# Shaping a nanobody against a PPPDE domain protein

A methionine on a β-strand lies at the heart of this binding site, with side chains from the nanobody's CDR1 and CDR2 gathered around it and CDR3 reaching over the neighboring strands and loops. The target is a PPPDE domain-containing protein from *Postia placenta*, possibly a single domain of it. All structures and binding effects here come from computation, not experiment.

Target sequence: MAETEIPSMAAFDDAPDGSSEDASYELNITQSWRGRDYQGGLMPLHWAITVKTASIDGKPVGNVYNAAGNIDSFMYDAPVNVLLQDANWRGNLKICSIPQTYLPELTRLFSEVPVERYNPDWNCQNWVWGAVHALRESGHEALKGFSMRDLRSKMLELLDSWEAGDI

Starting nanobody: QVQLQESGGGLVQAGGSLRLSCAASGRDVSDLFFGWYRQAPGKERELVATINRNGITDYADSVRGRFTIARDNAKNTVYLQMNSLNPEDTAVYYCNALLVEVGTGDSDDYWGQGTQVTVSS

The two are predicted to dock like this:
């Protein structure tokens, strides 16, 4: 079966050859610039788990899973069919692939990841690390062999690449 | 702008029930995260219950099993059903809405003016 490549601006990607049950999706960690706090200090980048499900007008669209809010209000949020890359985008790191048939389960899976409030040592990046563990416990090889320290190092490398214009 | 108006507070006997309402305007409640907070005199404001955009709820341990948060999109209103009330539930209850920016996870907070709940023994 020949696959016709759809321009990124026009259509959802088709499933790979022959069967939608056999299709897989790439899970990424996406990091985003947040600017500065009220005292002028740089805020840590926001991390989210993302899945591209379509391209609309040349732009990646898909699902986001993250802890949103601030120290007293952090809450699990899983918006769907949203723009994945905008002016605040600062890179993606692939963490694993999942079967298309598992895609509907991700919202529930990540809803079980603990969210902390009133803890100055916890933020959305810790939530993402918890989500990587949830994927590992469900049988997916998310960031195989990485520690949290390895993940932070890699995300910093991606930021440096963005700042250099390489991505 | 999101505006929030609480109602449904009042005086109730221990073991009783109340339903609080939070009417929202300016945005559909389906686009917002909601929380109910409460503050008793001399105490810090505490989170009681939340509902996210996906309809997933969470509760403080002190109210779990007794309180239920729900969203009614047709009425643009969020409710807190409070059952088996006890005097420790006496507080001003505040509705809070978060408008979350997708991508950054940053939020804008909106608060109602509060509604008093008093549980007599």
């Amino acid at each position: 079966m020949a696959e016709t490549e759809i321009p990124s601006m026009a259509a959802f990607d088709d499933a790979p050859d022959g069967s939608s049950e056999d299709a897989s999706y790439e899970l990424n960690i996406t990091q985003s610039w947040r600017g500065r706090d009220y005292q002028g200090g740089l805020m840590p980048l926001h991390w989210a788990i993302t899945v591209k499900t379509a391209s609309i007008d040349g732009k990646p669209v898909g699902n986001v899973y993250n802890a949103a809010g601030n120290i007293d209000s952090f809450m699990y949020d899983a918006p769907v069919n949203v723009l994945l890359q905008d002016a605040n985008w600062r890179g993606n790191l692939k963490i694993c692939s999942i079967p298309q048939t598992y895609l509907p389960e991700l919202t529930r899976l990540f809803s079980e990841v603990p969210v902390e409030r009133y803890n100055p040592d916890w933020n959305c990046q810790n939530w993402v690390w918890g989500a990587v563990h949830a994927l590992r416990e469900s049988g997916h090889e998310a960031l195989k062999g990485f520690s949290m320290r390895d993940l932070r190092s890699k995300m910093l490398e991606l930021l440096d690449s963005w700042e250099a214009g390489d991505i | 702008q999101v505006q929030l108006q609480e109602s449904g507070g009042g005086l109730v006997q221990a073991g009783g029930s109340l339903r609080l309402s939070c009417a929202a305007s300016g945005r559909d409640v389906s686009d917002l995260f909601f929380g109910w907070y409460r503050q008793a005199p001399g105490k810090e404001r505490e989170l009681v219950a939340t509902i996210n955009r996906n309809g997933i709820t969470d509760y403080a341990d002190s109210v779990r099993g007794r309180f239920t948060i729900a969203r009614d999109n047709a009425k643009n209103t969020v409710y807190l059903q409070m059952n088996s009330l006890n005097p420790e539930d006496t507080a001003v209850y505040y509705c809070n809405a978060l408008l979350v920016e997708v991508g950054t996870g940053d939020s804008d907070d909106y608060w109602g003016q509060g509604t008093q709940v008093t549980v007599s023994s």

Residues are numbered sequentially along each chain, not by an antibody scheme. Each mutant is made from, and compared with, the best design so far, called the template.

## 1. G103L

In the binder's CDR3, G103 hydrogen-bonds through its backbone to target S32. What happens when G103L gives it a side chain?

Predicted binding is stronger, and this mutant becomes the template. L103 keeps the backbone bond and rests against target L84, Q85 and D86. The leucine probably helps by covering loop surface that glycine cannot reach.

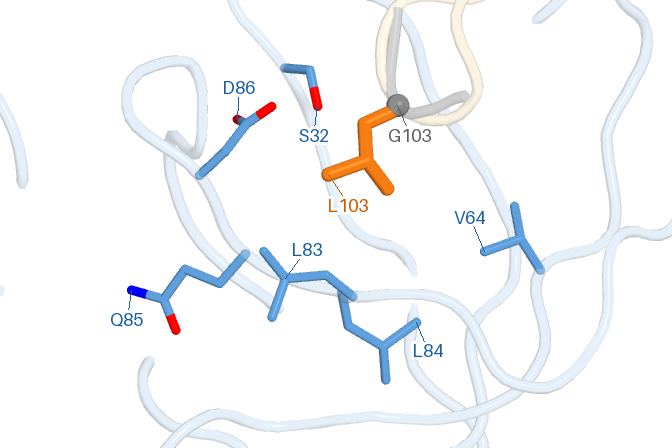
G103L, with the old residue in gray, the new side chain in orange and target residues, including S32, L84, Q85 and D86, in blue. In every panel, a dashed line is a polar contact in that particular model; the text goes by what most predictions agree on, which may be fewer bonds.

## 2. R53N

Binder R53, in CDR2, forms a salt bridge with target D77 and lies against P79. How does the shorter, neutral side chain of R53N compare?

The result is a predicted loss, so R53 stays. N53 only grazes D77, and binder N54 loses its packing against target A78. New contacts from binder L98 to target S73 and binder D109 to target N70 apparently cannot make up for the arginine's charge and reach.

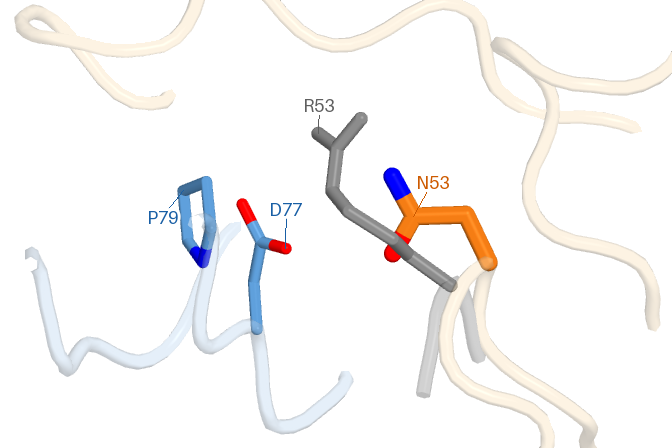
R53N beside target D77 and P79.

## 3. D109I

D109, in the binder's CDR3, makes only glancing contact with target N70. Does it matter if D109I trades its charge for a hydrophobic group?

Predicted binding is about the same, and the template is kept. I109 is just as loosely engaged with N70, which suggests that this position is too peripheral for either side chain to count for much.

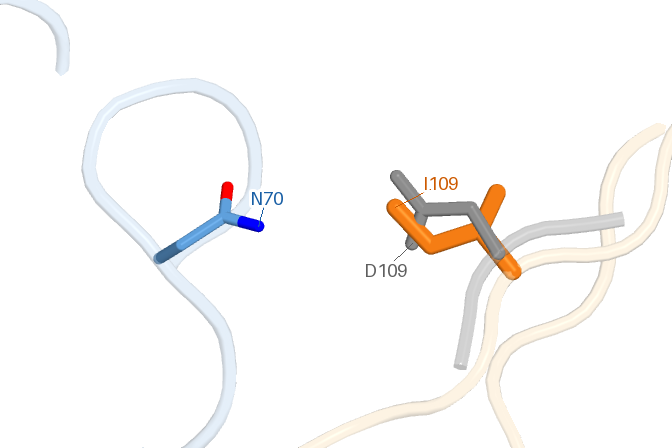
D109I near target N70.

## 4. N54A

The binder's N54, in CDR2, sits against target A78 and hydrogen-bonds to its backbone. What follows when N54A trims it to a methyl group?

The modelled interaction gets weaker, and N54 is retained. A54 has no lasting contact with the target, and binder R53 and V102 both lose their packing against target P79. Hydrogen bonds appear from the backbone of binder L47 to target Y118 and from binder D109 to target N70, but the amide seems to matter more, perhaps as an anchor for CDR2.

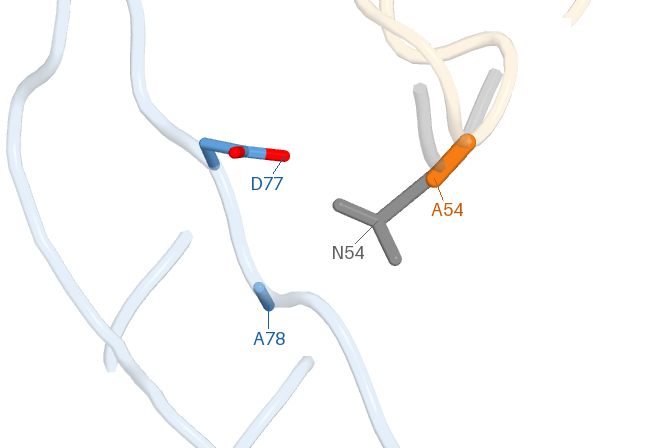
N54A with target D77 and A78.

## 5. S107V

Binder S107, in CDR3, lightly brushes target G69 and N70. What does the branched, nonpolar replacement S107V do here?

It is predicted to stabilize the complex and joins G103L in the template. V107 settles onto G69, while elsewhere binder N54 gains contact with target T107 and binder T104 loses contact with target N88. A glycine leaves its backbone accessible, and valine likely covers that patch better than serine does.

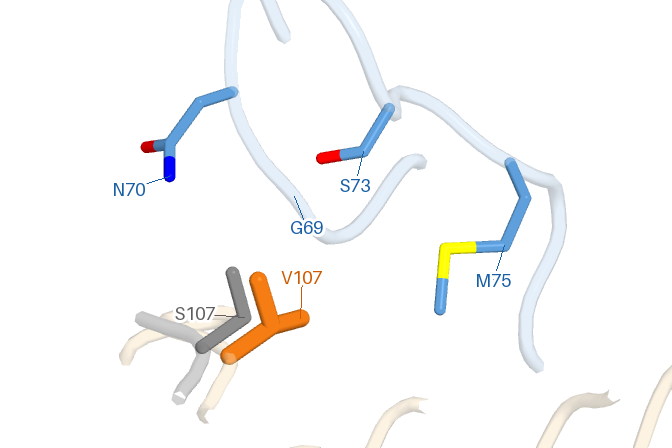
S107V with target G69, N70, S73 and M75.

## 6. R53E

The binder's R53 still pairs with target D77 and leans on P79. What is the effect of reversing its charge with R53E?

The predicted loss is large, and the mutant is set aside. E53 still reaches P79 but puts a negative charge beside D77. Binder E101 also ends up near a like charge, target D86, while binder N54 leaves target T107 and binder L47 meets target R117. Together with R53N, this points to electrostatics: removing the attraction is costly, and turning it into repulsion is costlier.

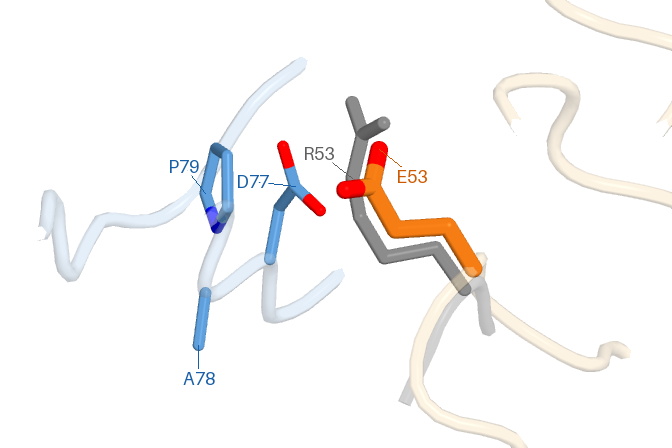
R53E next to target D77, A78 and P79.

## 7. F33Y

In CDR1, binder F33 rests on target M75. Does the hydroxyl added by F33Y make a difference?

The modelled interaction is essentially unchanged, so the replacement is not carried forward. Y33 meets M75 as phenylalanine does, and its hydroxyl appears to find no partner on the target.

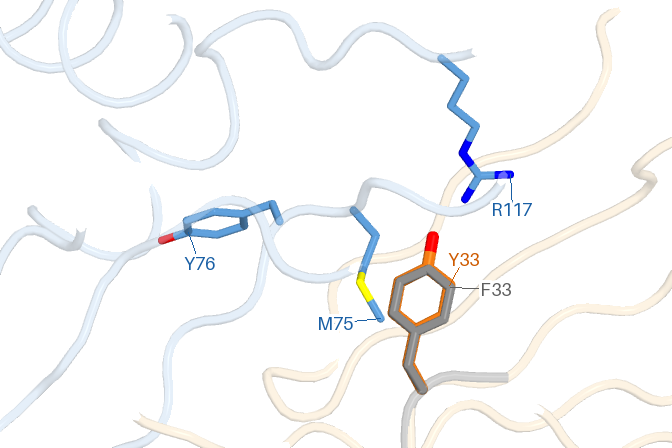
F33Y with target M75, Y76 and R117.

## 8. G105Q

Binder G105, in CDR3, shares a backbone-to-backbone hydrogen bond with target G69. How does G105Q, with its long polar side chain, fare?

Predicted binding is weaker, and the glycine stays. Q105 hydrogen-bonds to target H46, N66 and the G69 backbone, lies against H46 and A68, and bonds through its own backbone to R34. Binder F33 and T104 also gain contacts.

However, the original backbone pairing is gone, as is the packing of binder N54, V100 and L103 against target T107, A68 and Q85, respectively. Making room for glutamine may disturb the fit by more than its new bonds repay.

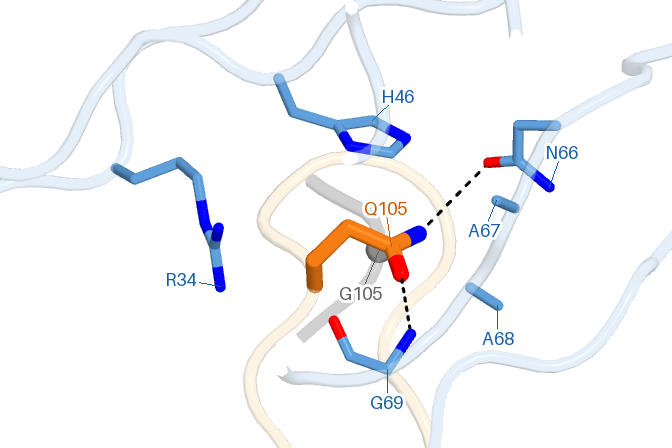
G105Q among target R34, H46, N66, A68 and G69.

## 9. T104L

The backbone of binder T104, in CDR3, hydrogen-bonds to target H46. What comes of the larger, nonpolar replacement T104L?

There is no clear predicted gain or loss, and the template stands. L104 lies against target N88, but the H46 bond disappears and binder L103 loses contact with target Q85. These changes may roughly cancel.

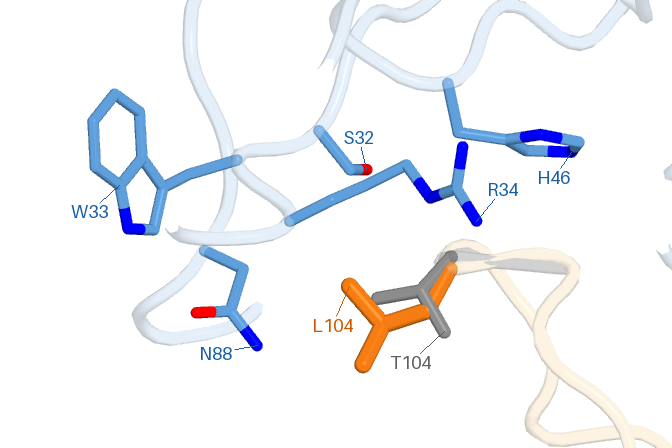
T104L with target S32, W33, R34, H46 and N88.

## 10. L103M

Binder L103 covers target L84, Q85 and D86 while its backbone bonds to S32. How does the more flexible chain of L103M compare?

Predicted binding holds about level, so leucine remains. M103 preserves the S32 bond and the L84 contact, and touches target T30 and V82 in place of Q85 and D86. This surface seems to accept either hydrophobic shape.

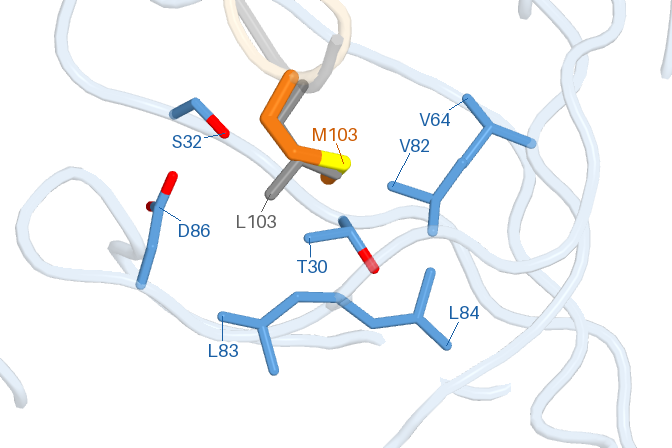
L103M with target T30, S32, V82, L84 and D86.

## 11. N54K

In the template, binder N54 bonds to the backbone of target A78 and nestles against A78 and T107. What happens when N54K puts a long, positive side chain there?

This replacement is predicted to destabilize the complex severely and is dropped. The mutant cannot be placed reliably on the target, so there are no contacts to interpret. Since alanine also gives a predicted loss, the position probably suits a compact hydrogen-bonding group, and lysine may add crowding or an unpaired charge.

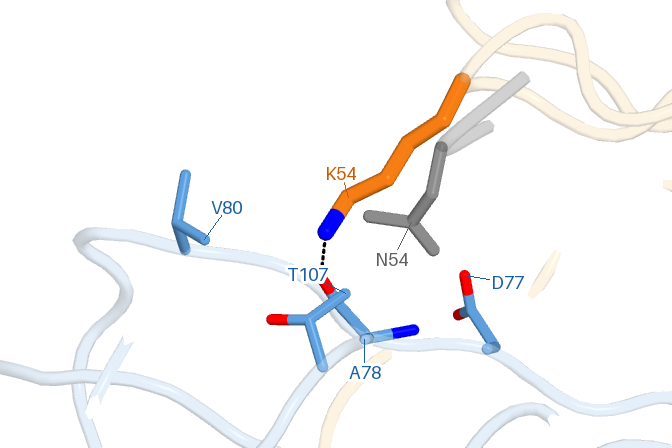
N54K with target D77, A78, V80 and T107.

## 12. T104H

Binder T104 still makes its backbone hydrogen bond to target H46. What does an imidazole ring, introduced by T104H, do to the complex?

The modelled interaction weakens, and threonine is kept. H104 hydrogen-bonds to target D86 and touches N88, while the H46 bond and the contact of binder L103 with target Q85 are lost. T104L gives up the same contacts with no clear predicted loss, so they cannot be the whole explanation. The rigid, polar ring may be harder to accommodate.

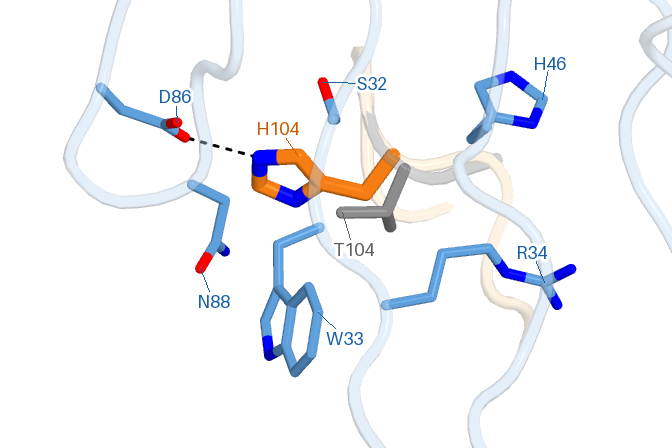
T104H near target R34, H46, D86 and N88.

## 13. E101K

E101, in the binder's CDR3, only skims target N88. How does the charge reversal E101K play out?

Predicted binding hardly moves, and the template is unchanged. K101 makes no persistent contact with the target. Unlike position 53, this position has no salt bridge to lose, which may explain its tolerance of either charge.

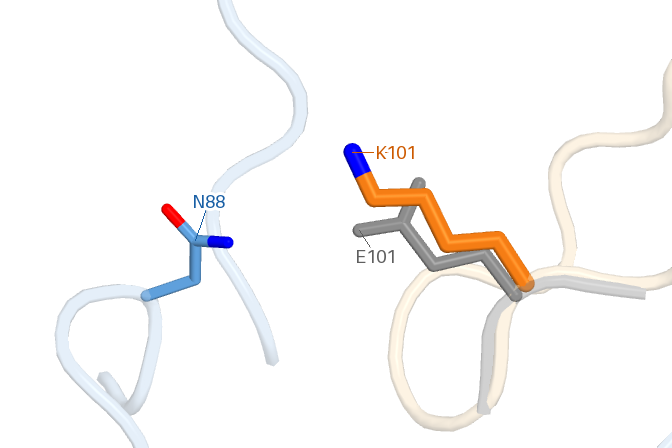
E101K near target N88.

## 14. F33A

The ring of binder F33 lies against target M75. What happens when F33A removes it?

The outcome is a predicted gain, and F33A enters the template. A33 still touches M75 and no new contact appears, so the contacts do not explain the result. With phenylalanine and tyrosine performing alike, one possibility is that either ring is bulkier than this spot needs.

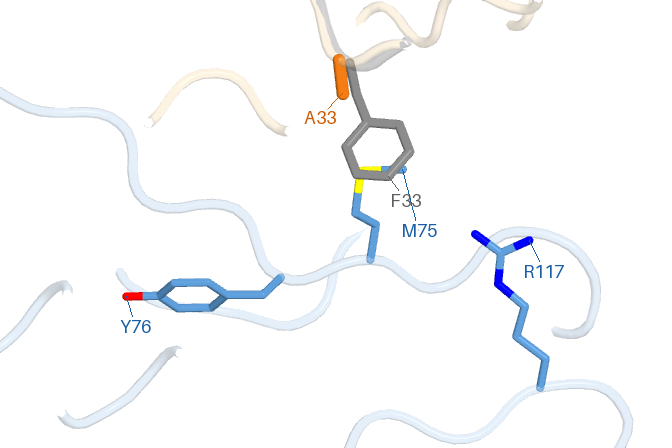
F33A with target M75, Y76 and R117.

## 15. V102T

Binder V102, in CDR3, sits against target P79 and V82. What is the effect of V102T, which swaps a methyl group for a hydroxyl?

The modelled interaction is about as strong as before, and valine stays. T102 keeps V82 but lets go of P79, while binder L98 picks up target S73. The similar branched shape probably preserves enough of the fit.

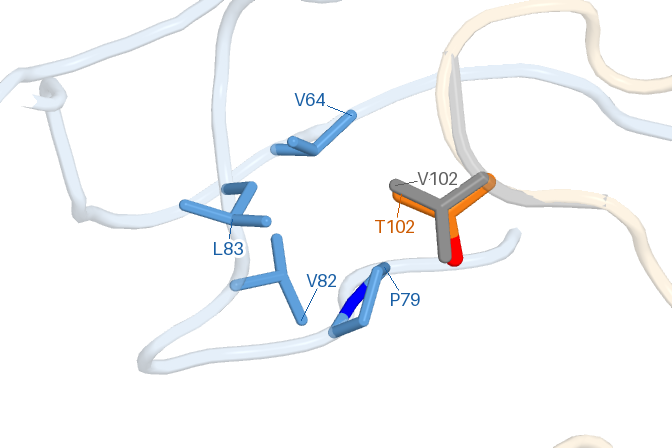
V102T with target V64, P79, V82 and L83.

## The resulting design

The best design overall is F33A/G103L/S107V. It shows a large predicted gain over the starting nanobody, and its interface is modelled with confidence.

Final sequence: QVQLQESGGGLVQAGGSLRLSCAASGRDVSDLAFGWYRQAPGKERELVATINRNGITDYADSVRGRFTIARDNAKNTVYLQMNSLNPEDTAVYYCNALLVEVLTGDVDDYWGQGTQVTVSS

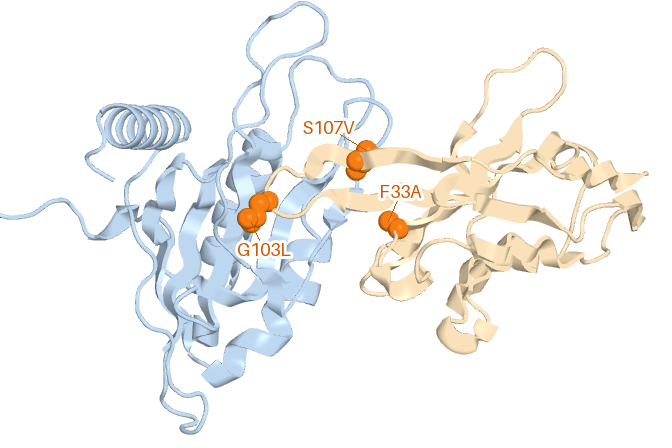
The whole final complex, with the target in pale blue, the binder in pale orange and the side chains of F33A/G103L/S107V as orange spheres.

## What this target wants from a binder

In CDR2, the predictions favor a long, positive side chain at binder position 53, facing target D77, and a compact amide at 54 for the backbone of target A78. Binder T50, N52 and I56 cover target M75 and Y76, although no mutant tests them. At binder position 33, also beside M75, alanine is favored over an aromatic ring.

In CDR3, they favor leucine or methionine at 103, against target L84, and valine at 107, over target G69. Glycine is preferred at 105, where the backbone pairs with G69. Threonine or leucine serves at 104, and valine or threonine at 102. The salt bridge from binder D106 to target R34 is present in the final design but untested, and binder positions 101 and 109 tolerate the replacements tried.

The predictions argue most strongly against a negative charge at binder position 53 and lysine at 54. They also disfavor asparagine at 53, alanine at 54, histidine at 104 and glutamine at 105, even though each of those mutants makes new contacts somewhere in the interface.